Biochemist: The target is a DUF2147 domain-containing protein from Bacteroidota: MKKIALTLLMAAMCSFYVTAQSSITGIWNTEDDNTDIEIYQDNDVLMGKVHSSDNEKVKLGSLILKDLKESDEVYKGKIYATKRKEWYDVEITPKGDKLDLKIDAGLVSKSLTWNKVNK

The starting nanobody, numbered sequentially along the chain, is: QVQLVETGGGSVQAGDSLTLSCAASERTSSLYSVGWYRQVPGKEREPVAALNDNDVTTNYADSVEGRFTISRDNAKNTMYLRMSSLKPEDTAVYYCAALIHYSVGNFEMYWGQGTQVTVSS

Computed backbone of the complex, before any changes:
Amino acid sequence: MKKIALTLLMAAMCSFYVTAQSSITGIWNTEDDNTDIEIYQDNDVLMGKVHSSDNEKVKLGSLILKDLKESDEVYKGKIYATKRKEWYDVEITPKGDKLDLKIDAGLVSKSLTWNKVNK
Amino acid sequence: QVQLVETGGGSVQAGDSLTLSCAASERTSSLYSVGWYRQVPGKEREPVAALNDNDVTTNYADSVEGRFTISRDNAKNTMYLRMSSLKPEDTAVYYCAALIHYSVGNFEMYWGQGTQVTVSS
Repeated sequence: MKKIALTLLMAAMCSFYVTAQSSITGIWNTEDDNTDIEIYQDNDVLMGKVHSSDNEKVKLGSLILKDLKESDEVYKGKIYATKRKEWYDVEITPKGDKLDLKIDAGLVSKSLTWNKVNK
Repeated sequence: QVQLVETGGGSVQAGDSLTLSCAASERTSSLYSVGWYRQVPGKEREPVAALNDNDVTTNYADSVEGRFTISRDNAKNTMYLRMSSLKPEDTAVYYCAALIHYSVGNFEMYWGQGTQVTVSS
């Protein structure tokens, strides 16, 4: 009785941890100046910050993505335009070792692809 | 750094056609995604038409689909909005726009100064 209950509790805890992981968390290479972005969990949303870059003008730790939430197998949130100091809508679609990003400004949009680091 | 200049606006009658032009100061490789927006005084600027991702995708607002055509001529660094079957509801200031991505965190939406289109009944 006690051994079975403990085993079920351990399995439930492992399952919860696995289901809390997002498919887009991790380090992603943008190819722009060999800049890597870390996507991480912050409470109930995902955020993205500069992890590393070959561009001296890029400030490490700068927030680039915010408030990403999963909806219908995509992640929707904001991406930062540093020069204009503005946030634009972004849609992120995970594709295995790639992320397809769509920056949306109404009907005008721009598509980008980021690659998983550690491959 | 990118300059967009609209021309071709004016006053026309309902049912008429009008073509807007937008000259760009940069070559087309920097303008993969471009569009037209319009604004009626006291209302938010609204999208009208777009050519996205090097013309792979063309989109129109529901209110203009079938009547308006967006195109561009890369040799002239010029984008166009051909408007046909114009209605009084199309009266607005029309803006050319480009979304340019330079690098991560360094992208911008560029706007022209606008051109007035007035459609009388």

Structural biologist: All the structures and binding outcomes here are computed predictions, not measurements.

Biochemist: Binder Y102 and Y110, both in CDR3, only graze target D32 and K83, respectively. Give me a call on Y102→F/Y110→F: keep, cut, or indifferent?

Structural biologist: Cut; predicted binding worsens. F102 still grazes target D32, and F110 makes no lasting contact. Such marginal contacts don't explain the cost of removing two hydroxyls.

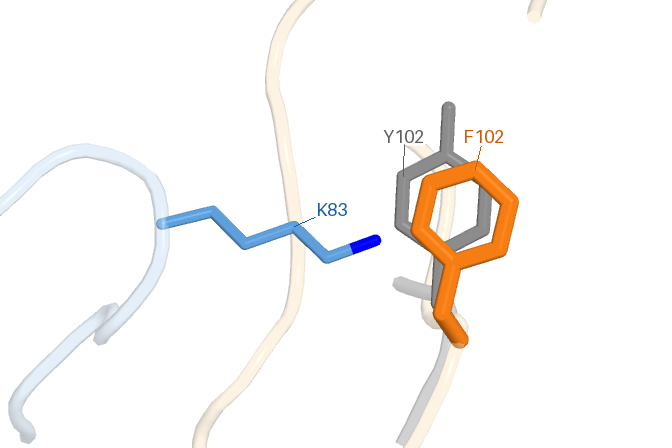
Y102→F near target K83, with the old side chain in gray, the new one in orange and target residues in blue. Only one of the repeated predictions is pictured each time, with dashes for its possible hydrogen bonds; a bond that most other predictions lack is treated as absent in the text.

Biochemist: In CDR1, binder S33 hydrogen-bonds to the backbone of target S109. In CDR3, F107 rests against target I79, Y80, A81, Y88 and I103. Does S33→Y/F107→P cost us anything?

Structural biologist: Yes, much of the predicted binding is lost, and the binder has no reliable placement. Tyrosine may be too long for serine's bond, while proline gives up the aromatic ring and constrains the loop.

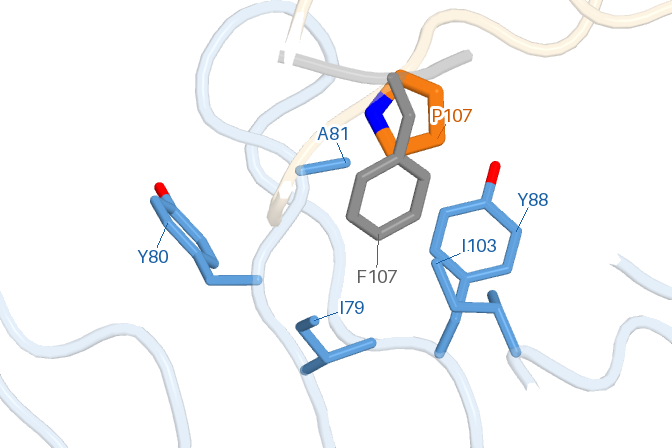
F107→P, overlaid on the template's pose, with target I79, Y80, A81, Y88 and I103.

Biochemist: Binder D53, in CDR2, hydrogen-bonds to target S111, and G105, in CDR3, bonds through its backbone to target T82. Does D53→G/G105→S/F107→G leave binding unchanged?

Structural biologist: No, predicted binding goes down sharply, with no dependable pose. Stripping away both a hydrogen-bonding side chain and a large hydrophobic one is a plausible cause, though the three effects can't be separated.

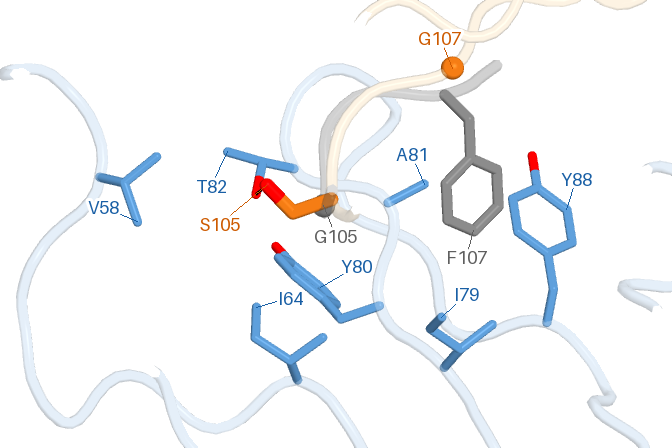
F107→G and G105→S with target I79, Y80, A81, T82 and Y88.

Biochemist: In CDR3, binder S103 leans on target D32, while V104 bonds to it through the backbone and contacts target T30, I37 and I64. What happens to affinity with S33→A/S103→K/V104→L?

Structural biologist: Predicted affinity falls steeply, and the docking is uncertain. Lysine could in principle pair with target D32, but alanine can't make serine's hydrogen bond, and leucine may crowd valine's site.

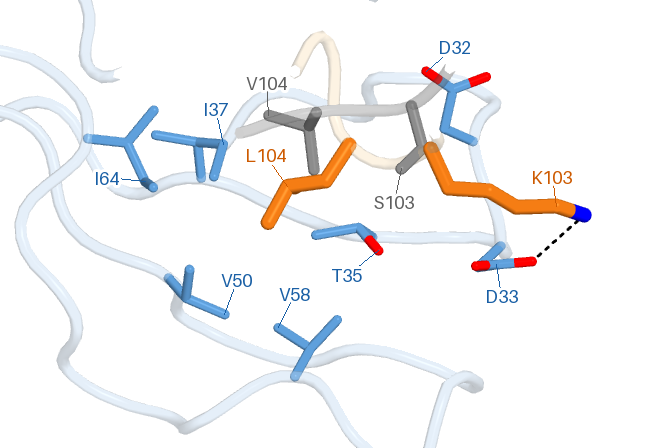
V104→L and S103→K with target D32, T35, I37 and I64.

Biochemist: Binder Y32, in CDR1, lies against target K110, and F107 has its mostly hydrophobic patch. Is Y32→E/F107→N a gain-of-affinity change?

Structural biologist: Yes, predicted affinity improves, and this design becomes the template. Binder E32 and D53 both form salt bridges with target K110, although binder E108 loses its bridge to target K83. N107 hydrogen-bonds to the backbone of target Y80 and still touches Y88. Charge pairing at the lysine probably helps, but neither replacement is tested alone.

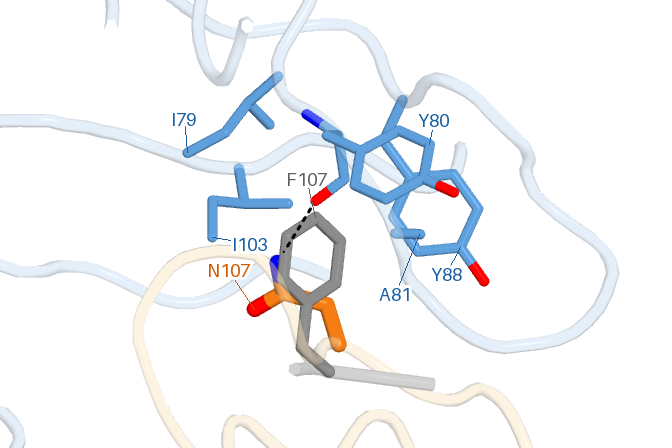
F107→N with target I79, Y80, A81, Y88 and I103.

Biochemist: Binder S33 and G105 still hydrogen-bond to target S109 and T82, respectively. Your call on S33→R/G105→N?

Structural biologist: Cut; predicted binding is far worse, and no convincing complex emerges. Both replacements add bulk where the chains come close enough for backbone hydrogen bonds, which may force them apart.

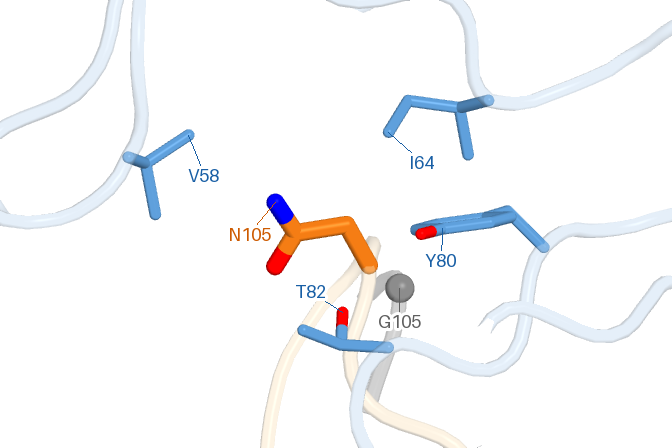
G105→N with target V58, I64, Y80 and T82.

Biochemist: Binder N52, in CDR2, hydrogen-bonds to target S109 and the L107 backbone, and touches V108. Does N52→L cost us anything?

Structural biologist: Yes, the predicted loss is large, and the pose becomes unreliable. Leucine is about the same size but has no amide. Despite its hydrophobic neighbors, this position apparently needs to satisfy the target's polar backbone.

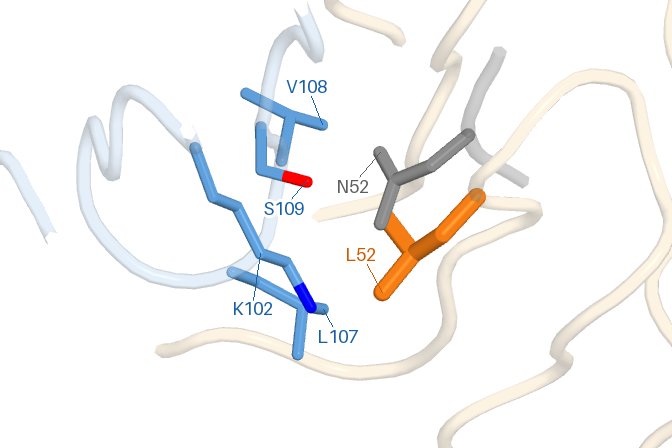
N52→L with target L107, V108 and S109.

Biochemist: Binder S33 bonds to the target S109 backbone, next to positively charged K110. Does S33→D leave binding unchanged?

Structural biologist: No, predicted binding goes down a long way, with no trustworthy pose. Aspartate normally can't donate a hydrogen bond as serine's hydroxyl does, and the nearby lysine seems not to compensate.

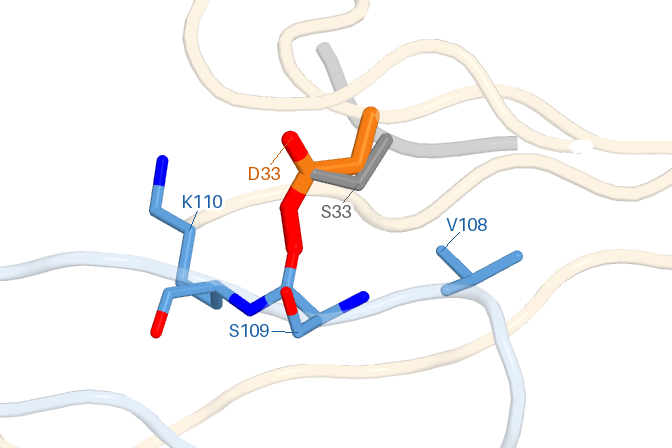
S33→D with target V108, S109 and K110.

Biochemist: At that same contact with target S109, what happens to affinity with S33→A alone?

Structural biologist: Predicted affinity falls sharply. A33 merely brushes target V108 and S109, and binder D53 loses its salt bridge to target K110 and its packing against K110 and S111. Alanine removes only the hydroxyl, so that group likely matters in itself. Its loss could also account for the drop with S33→A/S103→K/V104→L.

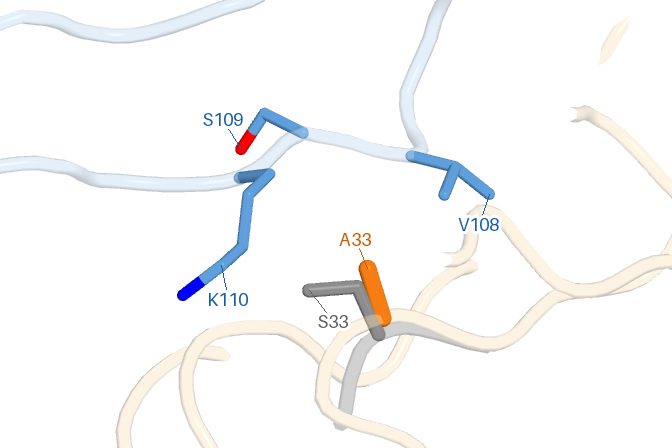
S33→A with target V108, S109 and K110.

Biochemist: Binder E32 pairs with target K110, L99 in CDR3 lies along target V108, S109 and K110, and G105 bonds to target T82. Does E32→R/L99→Q/G105→L gain affinity?

Structural biologist: No, it greatly reduces predicted affinity and leaves the pose unresolved. Arginine would face a like charge, glutamine makes a hydrophobic contact polar, and leucine adds bulk. Any of these could contribute.

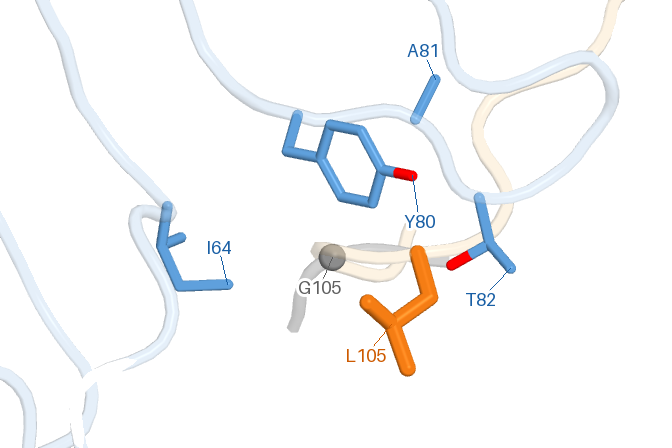
G105→L, overlaid on the template's pose, with target I64, Y80, A81 and T82.

Biochemist: From those same contacts at binder L99 and G105, is L99→F/G105→I a keep, a cut, or indifferent?

Structural biologist: Cut; predicted binding worsens. F99 reaches target Y88, I103 and K110, while I105 keeps the bonds to target T82 and touches V58. However, binder D53 loses its salt bridge to target K110, and binder N107 leaves target Y88. Those losses may outweigh the new packing.

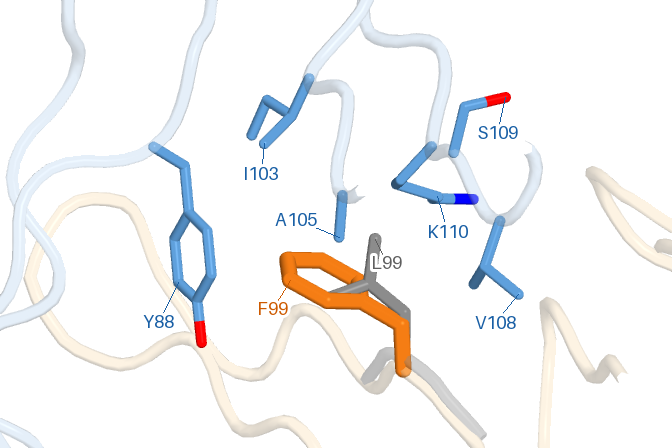
L99→F with target Y88, I103, A105, V108, S109 and K110.

Biochemist: Binder G35, in CDR1, skims target V108, which L99 also contacts. Binder V104 now sits against target T30, T35, I37 and W114. Does G35→Y/L99→Y/V104→A cost us anything?

Structural biologist: Yes, predicted binding drops heavily, with no settled pose. Two tyrosines may overfill the space around target V108, while alanine would fill less of valine's site.

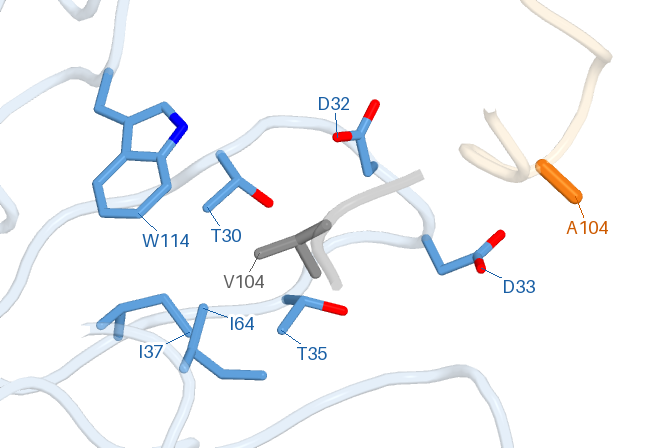
V104→A, overlaid on the template's pose, with target T30, T35, I37 and W114.

Biochemist: Binder S33 bonds to target S109, S103 touches target D32, and N107 meets target Y80 and Y88. Does S33→Y/S103→D/N107→D leave binding unchanged?

Structural biologist: No, predicted binding goes far down, and the placement is uncertain. Losing S33 may be enough. In addition, binder D103 could repel target D32, and D107 would bring charge to a largely hydrophobic patch.

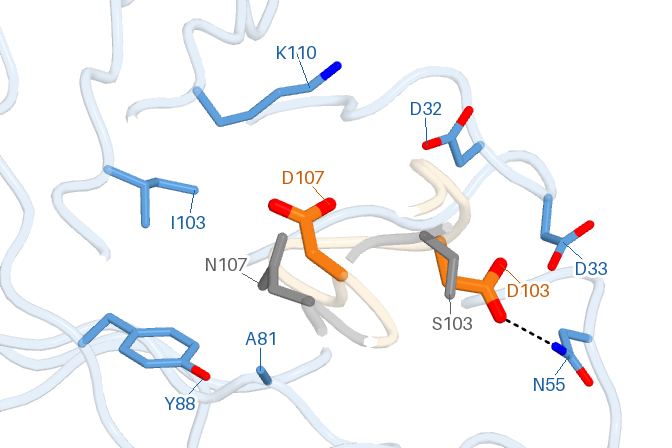
N107→D and S103→D with target D32, A81, Y88 and I103.

Biochemist: In CDR3, binder H101 hydrogen-bonds to target D32 and contacts K110 and L112. Binder E108 touches target K83, and L99 lines target V108 through K110. What happens with L99→E/H101→N/E108→D?

Structural biologist: Predicted affinity falls severely, without a credible pose. Glutamate may be poorly tolerated beside target V108, and the shorter residues at 101 and 108 may not reach their partners.

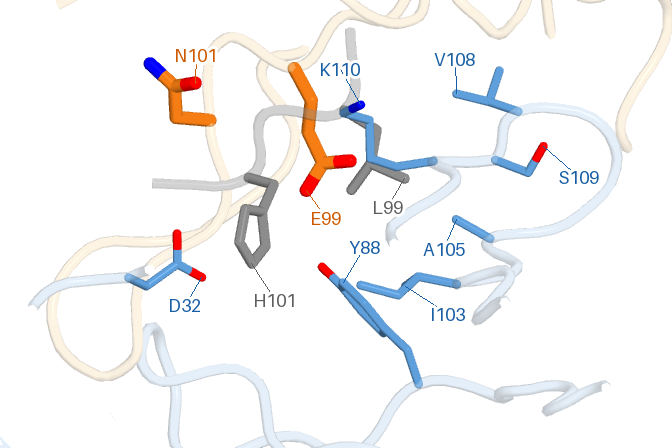
L99→E and H101→N, overlaid on the template's pose, with target D32, V108, S109 and K110.

Biochemist: Binder A50, in CDR2, nestles against target L107 and V108. Is A50→P a gain-of-affinity replacement?

Structural biologist: No, it reduces predicted affinity drastically, and no pose is well supported. Proline is small and nonpolar too, but it lacks a backbone NH and may distort the binder strand that meets this target loop.

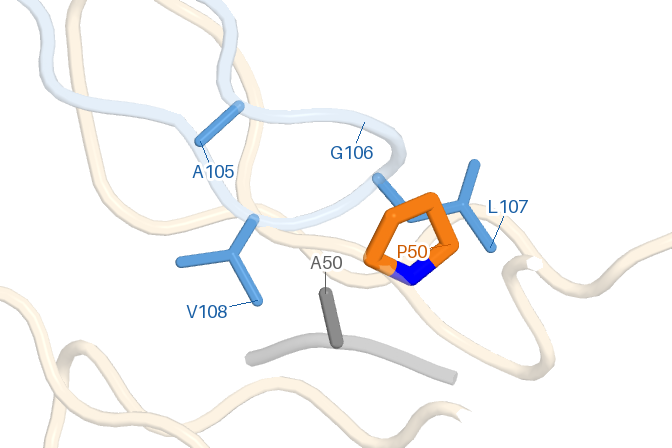
A50→P, overlaid on the template's pose, with target A105, G106, L107 and V108.

Biochemist: Binder V34, in CDR1, grazes target V108. Binder L99 contacts target V108 through K110, and N107 meets target Y80 and Y88. Your call on V34→M/L99→F/N107→F?

Structural biologist: Keep; predicted binding improves, making this the template. F99 contacts target Y88, I103, A105, V108 and K110, and the restored F107 covers target I79, Y80, A81, Y88 and I103. M34 remains peripheral. Binder H101 loses its bond to target D32, and binder D53 packs less against target K110.

The two rings probably work together over target Y88 and I103, though no replacement is isolated. The earlier setback with F99 may therefore reflect its companions, I105 and N107.

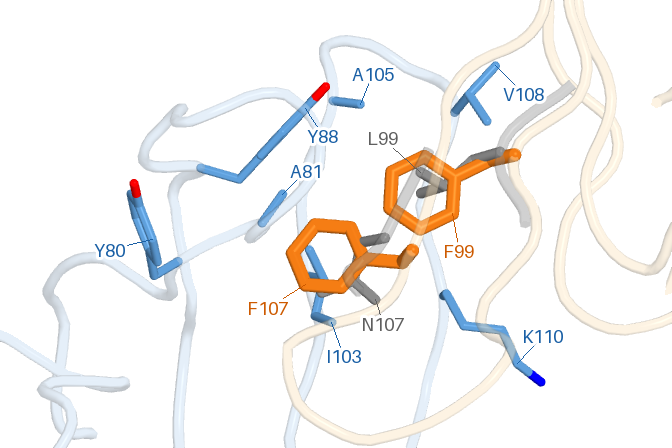
L99→F and N107→F with target Y80, A81, Y88, I103, A105, V108 and K110.

Biochemist: Binder G35 has only a glancing contact with target V108, as does N106, in CDR3, with target K83. Does G35→F/N106→Q cost us anything?

Structural biologist: Yes, a great deal of predicted binding is lost, along with any reliable pose. Those faint contacts explain little. As with tyrosine, there may be no room for a ring at 35, but neither ring is tested alone.

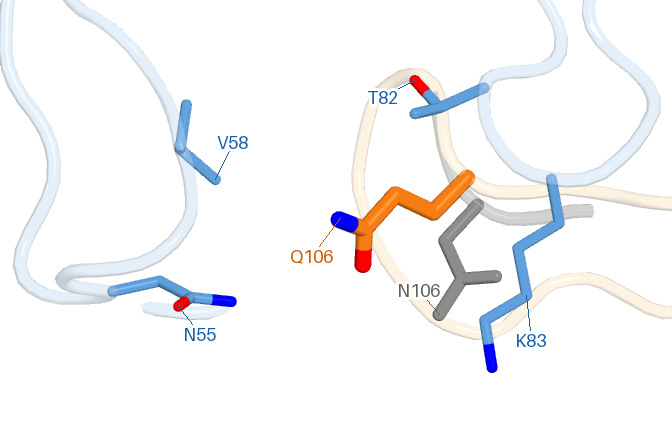
N106→Q with target N55, V58, T82 and K83.

Biochemist: Binder H101 now just rests against target K110 and L112. Does H101→Y leave binding unchanged?

Structural biologist: No, predicted binding goes up, and this becomes the template. Y101 keeps both contacts, hydrogen-bonds to target D32, and packs against D32 and I103. Binder M109 also gains packing against target A105. Tyrosine's longer reach seems to serve polar and hydrophobic partners at once. That apparently outweighs binder D53 losing its salt bridge to target K110 and its packing with S111, and binder V104 leaving target I37.

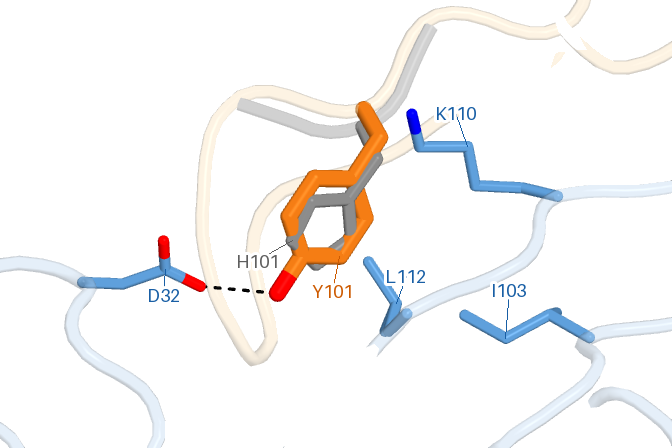
H101→Y with target D32, I103, K110 and L112.

Biochemist: Binder M109, in CDR3, sits against target A105. What happens to affinity with M109→F?

Structural biologist: Predicted affinity falls. F109 touches target A105 and V108, and binder D53 regains packing with target S111, but binder F99 loses target Y88 and V108. The new ring seems to compete with F99 for space.

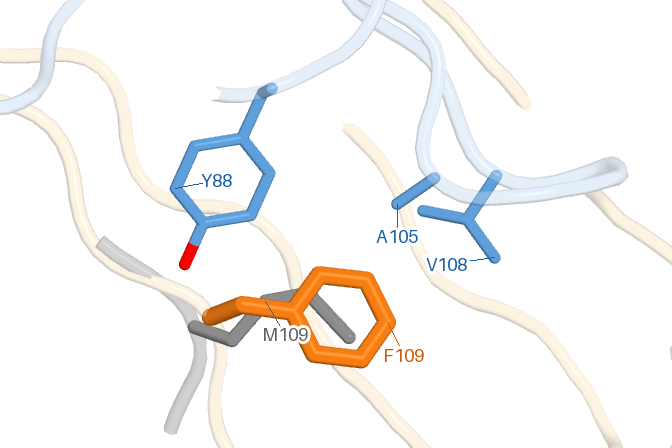
M109→F with target Y88, A105 and V108.

Biochemist: Which design comes out best overall?

Structural biologist: The one carrying Y32→E/V34→M/L99→F/H101→Y, with F107 back as it began. It has a confidently modelled interface and is predicted to bind far better than the start.

Its sequence is: QVQLVETGGGSVQAGDSLTLSCAASERTSSLESMGWYRQVPGKEREPVAALNDNDVTTNYADSVEGRFTISRDNAKNTMYLRMSSLKPEDTAVYYCAAFIYYSVGNFEMYWGQGTQVTVSS

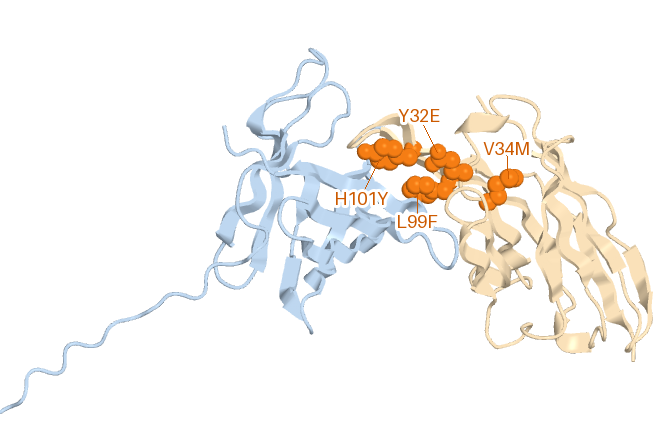
The final complex, with the target in pale blue, the binder in pale orange and side chains that differ from the start as orange spheres.

Biochemist: So what does this target want from a binder?

Structural biologist: The predictions favor precise hydrogen bonding along target L107 through S111. Binder S33 and N52 have the clearest support, and D53 adds bonds to target S111. Binder A50, with framework Y37 and P47, cradles target L107 and V108.

They also favor aromatic coverage around target Y88 and I103, from binder F99, F107 and Y101, whose hydroxyl can reach target D32. Acidic residues appear to suit the basic edges, with binder E32 facing target K110 and E108 facing target K83 and R84. Binder V104 and G105 supply backbone bonds to target D32 and T82.

In the binder, the predictions argue against replacing S33, making 52 hydrophobic, or putting proline at 50 or phenylalanine at 109. Less certainly, since these come only in combinations, they disfavor rings at 35, side chains at 105, polar residues at 99, and charges that match the target residue opposite.